# Side-chain substitutions in a nanobody directed at GABA(A) receptor associated protein

The site considered here on GABA(A) receptor associated protein poses a problem of mixed chemistry. Aromatic and aliphatic side chains lie among lysines, arginines and aspartates on a surface built from helices, strands and loops. Any binder that covers such a surface displaces water from both nonpolar and charged groups.

Target sequence: MKFMYKEEHPFEKRRSEGEKIRKKYPDRVPVIVEKAPKARIGDLDKKKYLVPSDLTVGQFYFLIRKRIHLRAEDALFFFVNNVIPPTSATMGLLYQEHHEEDFFLYIAYSDESVYGDVLKDV

Starting nanobody (VHH) sequence: QLQLVESGGGLVQAGGSLRLSCTASGSIYNAGWFRQGPGKEREFVAYIFASGGRTVYADSVKGRFTISRDNAKNTLYLQMNSLKSEDTAVYYCAAYPYPNPLEDVWGKGTRVTVSS

A model of the two together, with the target as the first chain:
Amino acid sequence: MKFMYKEEHPFEKRRSEGEKIRKKYPDRVPVIVEKAPKARIGDLDKKKYLVPSDLTVGQFYFLIRKRIHLRAEDALFFFVNNVIPPTSATMGLLYQEHHEEDFFLYIAYSDESVYGDVLKDV
Amino acid sequence: QLQLVESGGGLVQAGGSLRLSCTASGSIYNAGWFRQGPGKEREFVAYIFASGGRTVYADSVKGRFTISRDNAKNTLYLQMNSLKSEDTAVYYCAAYPYPNPLEDVWGKGTRVTVSS
């Protein structure tokens, strides 16, 4: 998955920041949230969130819906490593399983249940 | 907008005790205490999770400090015992607002000075 945050910040700077956050804030996890390519959905006003580690993925999903002002009928899907994460997992567990080497968790969001073009061809 | 007000800071002798309070203007989710000593970066002290009441402490305060909360009063507490000069700092309350705990809110701080 491609993230503008990685284009805007060199790897060593991201790793240094992520490690510092992990040491200074044990109650939360650093998450990058960006709109998936070609998604027809509202933008977020910022990309980096320090999220309570005991917040569930489902609760985080609800918060992002509110922040981009989705209506109840509007679709929203999260992708971590090109898969939709389970809503019952905590953000802390998701972070431990999927954080990158820079100590950030990367989440893409879309109005479609498929990330990228590969699954659309089937 | 959630507002947090710390109180209970002051001057205390080494080995003494002090209890800090943080009163919120509304319901809080996860919350904690941070501190900033003279010429130092802000550092984590203690945190209490909304679910289950689980607590986490910095190694420098384990066994001496106890974090607690009273949800009926929207109040967070820090009991500080066996105080040392190294505990001298401005203590800040930080909390995630309920029901939308996406971004935390910080208080203005309360000063604690531990004299020898």

Residues are numbered sequentially along each chain, without an antibody numbering scheme. All structures and binding changes described here are computational predictions, not experimental observations. Each variant carries one substitution and is compared with the parent sequence, meaning the best design up to that point.

## The CDR3 loop against the target's helix and strands

L102M replaces a leucine in the binder's third complementarity-determining region (CDR3) that rests against target Tyr49, Phe60, Leu63 and Arg67. For L102M, the model expects binding to fall sharply. No reliable bound structure emerges, so the methionine's contacts are unknown. Since both residues are nonpolar, the patch may favor the compact, branched shape of leucine over a longer, more flexible chain. Leu102 is retained.

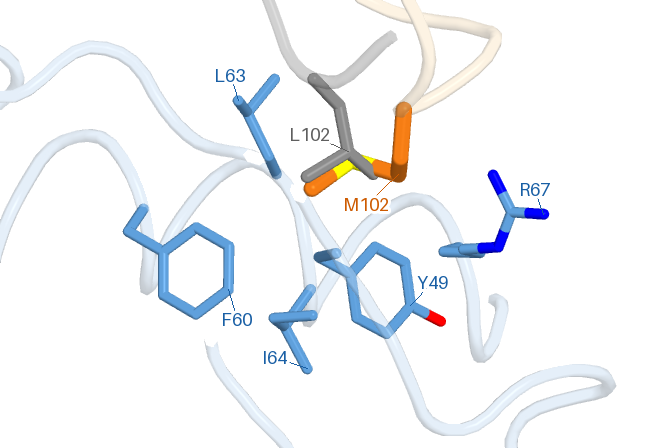
Close-up of L102M, with the old side chain in gray, the new one in orange, and target Tyr49, Phe60, Leu63, Ile64 and Arg67 in blue. In every panel, a dashed line is a polar contact in that particular model; the discussion ignores those that don't recur across predictions.

Earlier in the same loop, Y96H changes a tyrosine that lies against target Arg28 and Pro52 and hydrogen-bonds to the backbone of target Leu50. The predicted outcome is a large loss of affinity, and the substitution is set aside. The model cannot place this variant with confidence. Histidine is shorter than tyrosine and plausibly can neither reach that backbone nor cover the same surface.

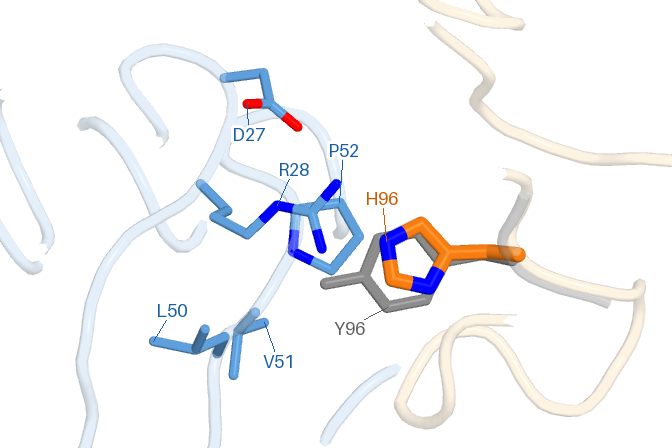
Y96H shown with target Asp27, Arg28, Leu50, Val51 and Pro52.

## CDR2 near target Asp54

S51Y puts a large aromatic residue in place of a CDR2 serine that only grazes target Asp54. This variant is predicted to bind about as tightly as the parent sequence, which stays unchanged. The tyrosine finds no persistent partner on the target, suggesting that the position is peripheral. A salt bridge appears elsewhere, between binder Glu41 and target Lys20, without evident net benefit.

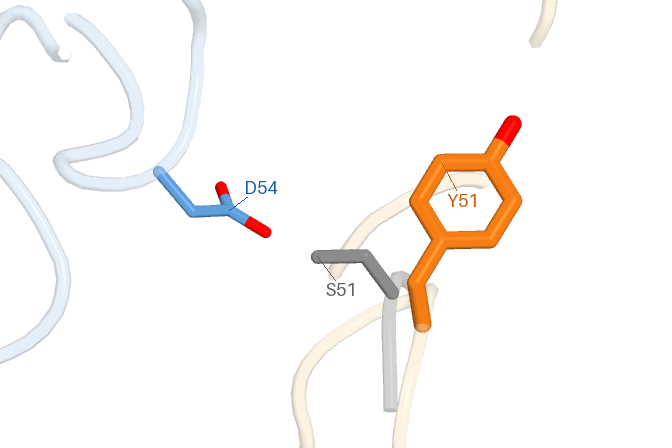
S51Y shown with target Asp54.

A50I enlarges the neighboring binder alanine, which also makes only glancing contact with target Asp54. In this binder, A50I is computed to boost binding, and it enters the parent sequence. The isoleucine remains just as marginal to the interface, so the contacts do not explain the gain. One possibility is that its branched side chain steadies the loop.

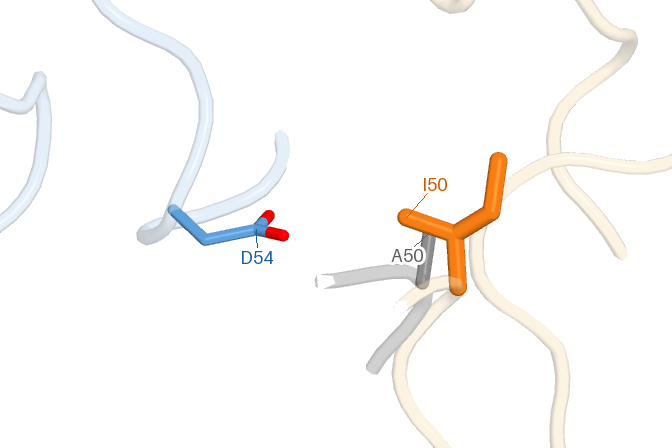
A50I shown with target Asp54.

## CDR3 at the basic residues and the nonpolar patch

E103K reverses the charge of a binder glutamate that lies along target Lys46 and forms salt bridges with both that lysine and target Arg67. In the E103K variant, the modelled association with the target is far weaker than in the parent sequence. No dependable complex is obtained. The likely cause is that a lysine between positive side chains turns attraction into repulsion. Glu103 stays.

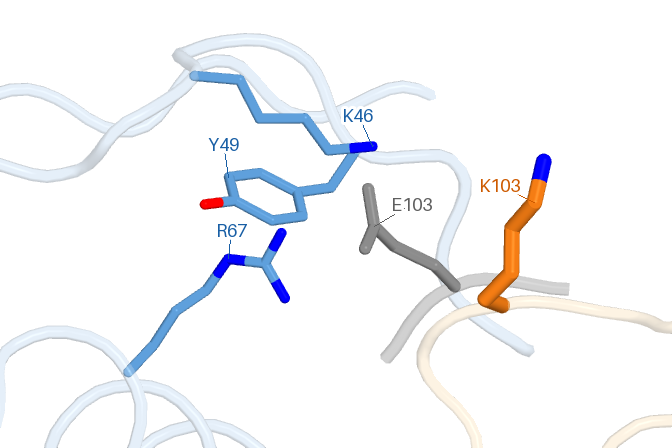
E103K shown with target Lys46, Tyr49 and Arg67.

L102Y introduces an aromatic ring where the binder's leucine meets target Tyr49, Phe60, Leu63 and Arg67. For L102Y, the model expects binding to drop steeply, and leucine is again kept. The bound arrangement is too uncertain to assign contacts. Tyrosine may be too bulky here, or its hydroxyl costly to bury. Taken with the methionine result, this suggests that shape matters as well as hydrophobicity.

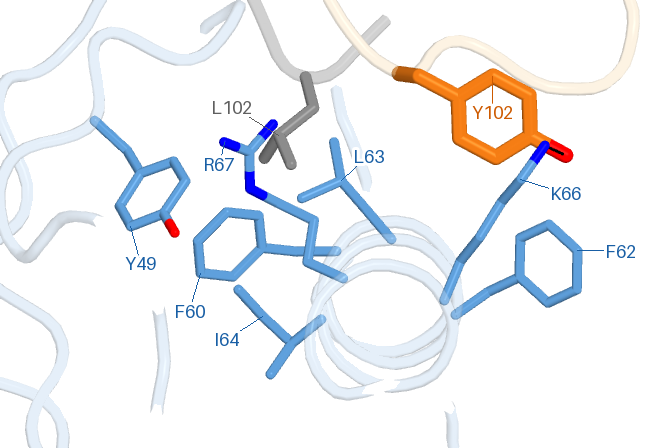
L102Y shown with target Tyr49, Phe60, Phe62, Leu63, Ile64, Lys66 and Arg67.

D104H exchanges the CDR3 aspartate that forms a salt bridge with target Arg28. The predicted outcome is a severe loss of affinity, so Asp104 remains. The variant has no well-defined position on the target. Histidine is mostly uncharged at neutral pH and presumably cannot replace a carboxylate as the partner of the arginine's guanidinium group.

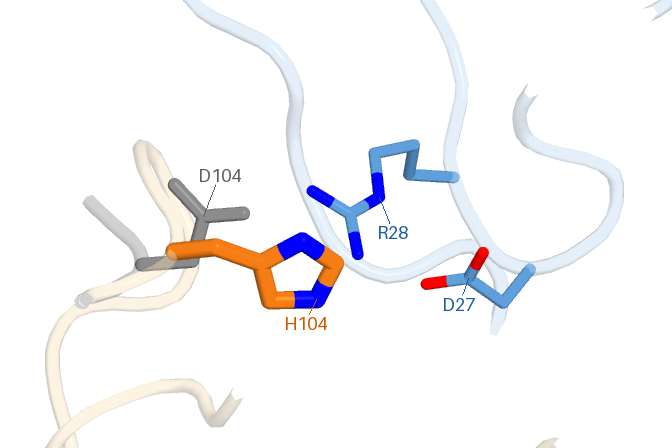
D104H, laid onto the earlier design's pose, shown with target Asp27 and Arg28.

## Around target Asp27, Asp54 and Leu63

Y47R alters a binder tyrosine just before CDR2 that leans on target Asp27 and hydrogen-bonds to it. This variant is predicted to bind much more loosely and is not carried forward. An arginine might seem a natural partner for aspartate, but no trustworthy complex results. The ring's flat surface may be what matters, and nearby target Arg28 could also oppose an added positive charge.

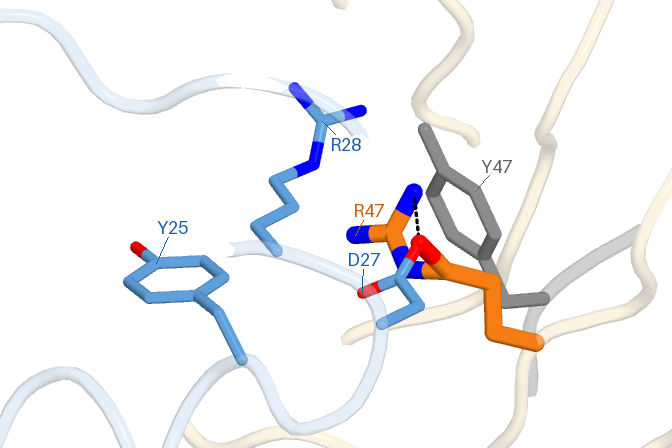
Y47R shown with target Tyr25, Asp27 and Arg28.

In CDR1, N30S shortens an asparagine that hydrogen-bonds to target Asp54. In this binder, N30S improves predicted binding, and it joins A50I in the parent sequence. The serine gives up that hydrogen bond and merely brushes target Pro52, while binder Tyr47 loses its hydrogen bond to target Asp27. These losses do not account for an improvement. A smaller residue may let its neighbors settle more comfortably, and an interfacial hydrogen bond does not always repay the cost of removing water from its partners.

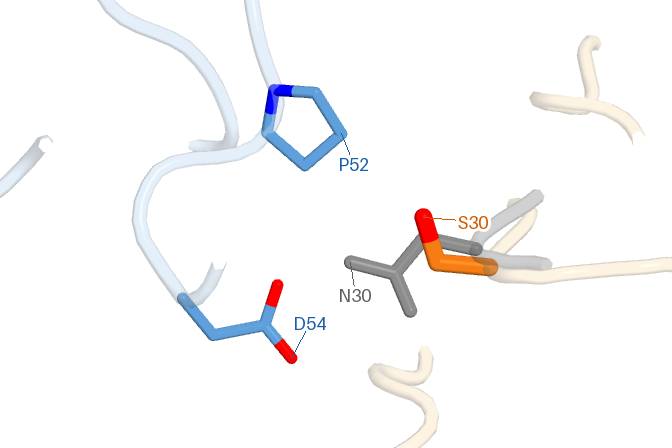
N30S shown with target Pro52 and Asp54.

P99D replaces a CDR3 proline that is in faint contact with target Leu63. In the P99D variant, the computed association is stronger than in the parent sequence, and the substitution is adopted. Asp99 makes a backbone hydrogen bond to target Lys66, and binder Tyr29 and Pro101 both come to rest against target Leu55. In exchange, binder Asn100 loses its contact with target Leu63 and its hydrogen bond to Lys66, and binder Leu102 parts from target Arg67.

The spread of these changes suggests that the loop reseats once the proline's constraint is removed. A negative charge may also suit this basic stretch of helix, although Asp99 forms no salt bridge in the model.

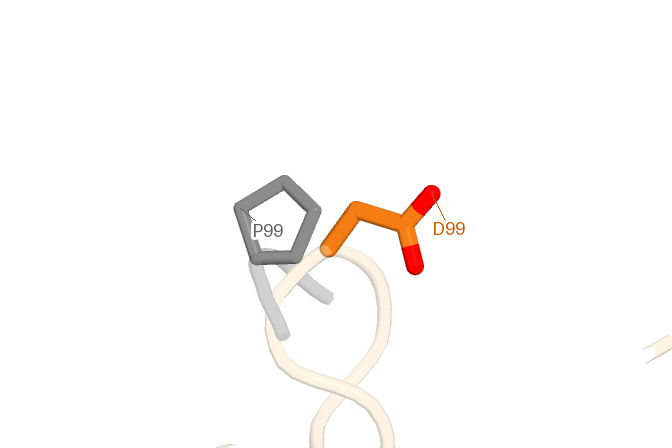
Close-up of P99D, with no target residue near enough to be drawn.

Y47E places an acid at binder Tyr47, which in the current parent sequence still touches target Asp27 without hydrogen-bonding to it. For Y47E, the model expects binding to fall substantially, and tyrosine is kept. The glutamate stays against Asp27, bringing like charges together, and binder Tyr29 loses a hydrogen bond that it now makes to target Asp54 in the parent sequence. Repulsion probably contributes. Because arginine is also disfavored, the position seems to prefer a neutral ring to either charge.

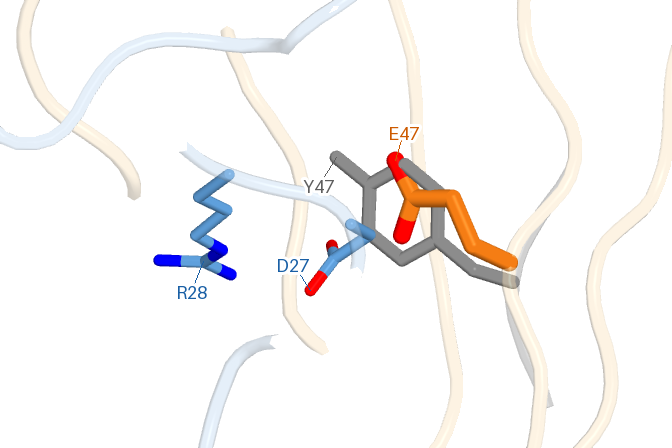
Y47E shown with target Asp27 and Arg28.

## Binder rings facing the target surface from Asp27 to Leu63

P101I substitutes the CDR3 proline that sits against target Leu55 and Leu63. The predicted outcome is a large drop in affinity, leaving the parent sequence as it is. Isoleucine keeps both contacts and also reaches target Pro52, but binder Tyr29 no longer meets Leu55. The proline may hold the loop in a useful shape while leaving room for that tyrosine.

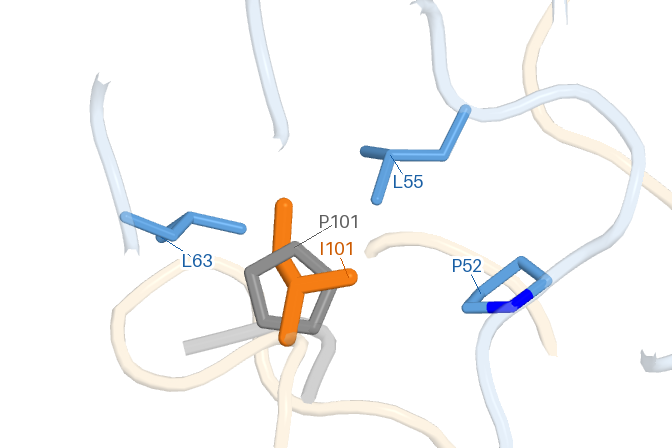
P101I shown with target Pro52, Leu55 and Leu63.

Y96F removes only the hydroxyl of binder Tyr96, a residue that at this stage contacts target Arg28 and Pro52 and hydrogen-bonds to Arg28 and the Leu50 backbone. This variant is predicted to bind more loosely and is not adopted. Phenylalanine preserves the ring contacts but neither hydrogen bond, and binder Tyr29 switches its own hydrogen bond from target Asp54 to Gln59. The hydroxyl therefore appears to contribute. The penalty is milder than that of histidine in an earlier parent sequence, which suggests that the six-membered ring has value too.

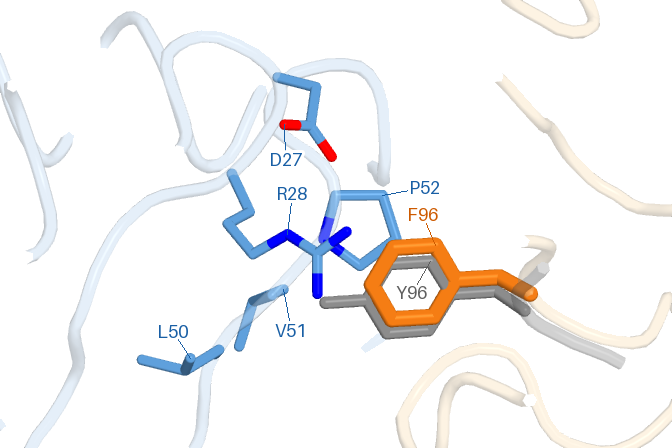
Y96F shown with target Asp27, Arg28, Leu50, Val51 and Pro52.

In CDR2, F49R puts a positive charge where a phenylalanine lies against target Asp27 and Asp54. In this binder, F49R is expected to reduce binding greatly, so Phe49 stays. The arginine touches Asp54, loses Asp27 and forms a salt bridge with neither. Binder Glu41 gains contact with target Lys24, binder Phe44 reaches Asp27, and binder Tyr47 hydrogen-bonds to Asp54, but these additions do not compensate. The rigid ring probably fills the space between the aspartates better than a flexible charged chain.

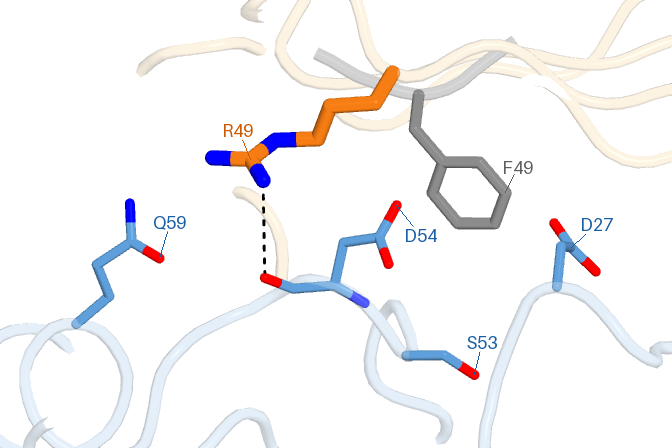
F49R shown with target Asp27, Ser53, Asp54 and Gln59.

F49H places a smaller, polar ring at the same binder position between target Asp27 and Asp54. In the F49H variant, the modelled association is much weaker than in the parent sequence, which is retained. Histidine contacts Asp54 and hydrogen-bonds to it but no longer meets Asp27. Binder Tyr29 trades its hydrogen bond to Asp54 for one to target Gln59, and binder Leu102 loses contact with target Tyr49. Both replacements of Phe49 give up Asp27, supporting the inference that spanning the aspartates matters more than offering them a polar partner.

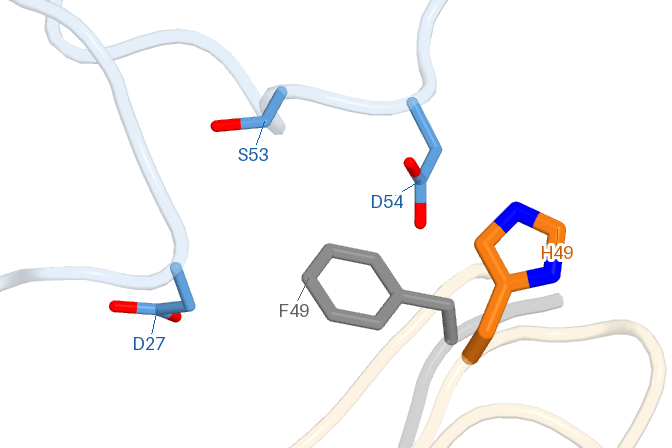
F49H shown with target Asp27, Ser53 and Asp54.

P101L puts leucine in place of the binder proline that adjoins target Leu55 and Leu63. For P101L, the model expects binding to decline sharply, and Pro101 is kept. Leucine touches the same target residues, yet binder Tyr29 again loses contact with Leu55. As with isoleucine, added bulk or lost backbone rigidity is a plausible cause, and these variants do not separate the two.

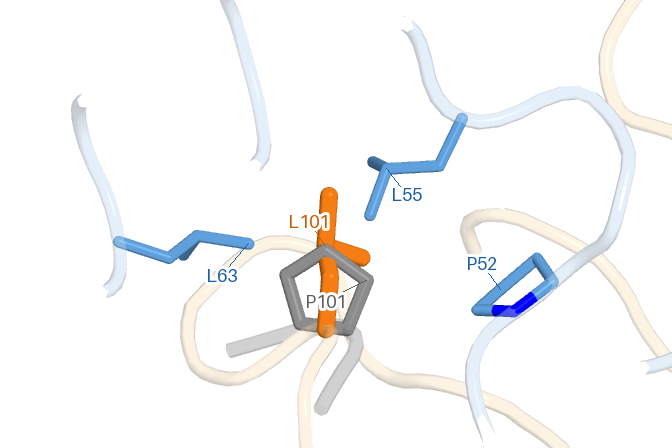
P101L shown with target Pro52, Leu55 and Leu63.

## The interface as a whole

The highest-ranked design in the series combines N30S, A50I and P99D. It is predicted to bind far better than the starting nanobody, and its interface is modelled with confidence.

Final sequence: QLQLVESGGGLVQAGGSLRLSCTASGSIYSAGWFRQGPGKEREFVAYIFISGGRTVYADSVKGRFTISRDNAKNTLYLQMNSLKSEDTAVYYCAAYPYDNPLEDVWGKGTRVTVSS

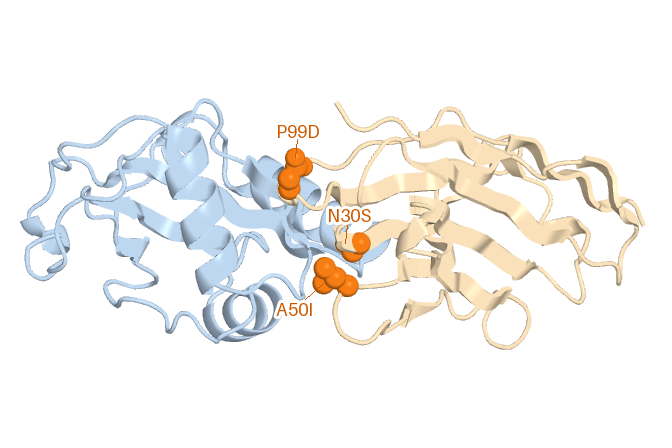
The whole final complex, with the target in pale blue, the binder in pale orange, and the side chains changed by N30S, A50I and P99D as orange spheres.

The predictions favor a CDR3 that combines a close nonpolar fit with acidic partners for the target's basic residues. Binder Leu102 sits against target Tyr49, Val51, Phe60 and Leu63, where neither methionine nor tyrosine serves as well. Binder Glu103 pairs with target Lys46 and Arg67, and binder Asp104 with target Arg28. Binder Tyr96 appears to need both its ring and its hydroxyl. Within this loop, proline is preferred at position 101, whereas aspartate is preferred to proline at 99.

Outside CDR3, the predictions favor neutral aromatic residues at binder positions 47 and 49, even though they face aspartates, together with serine at 30 and isoleucine at 50. Binder Tyr29, Phe34, Glu41, Phe44 and Trp106 also contact the target, but their preferences are untested. The changes to avoid are removing the negative charge at binder position 103 or 104, reshaping Leu102, putting a larger aliphatic residue at 101, and trading the interfacial aromatic rings for charged or smaller polar side chains.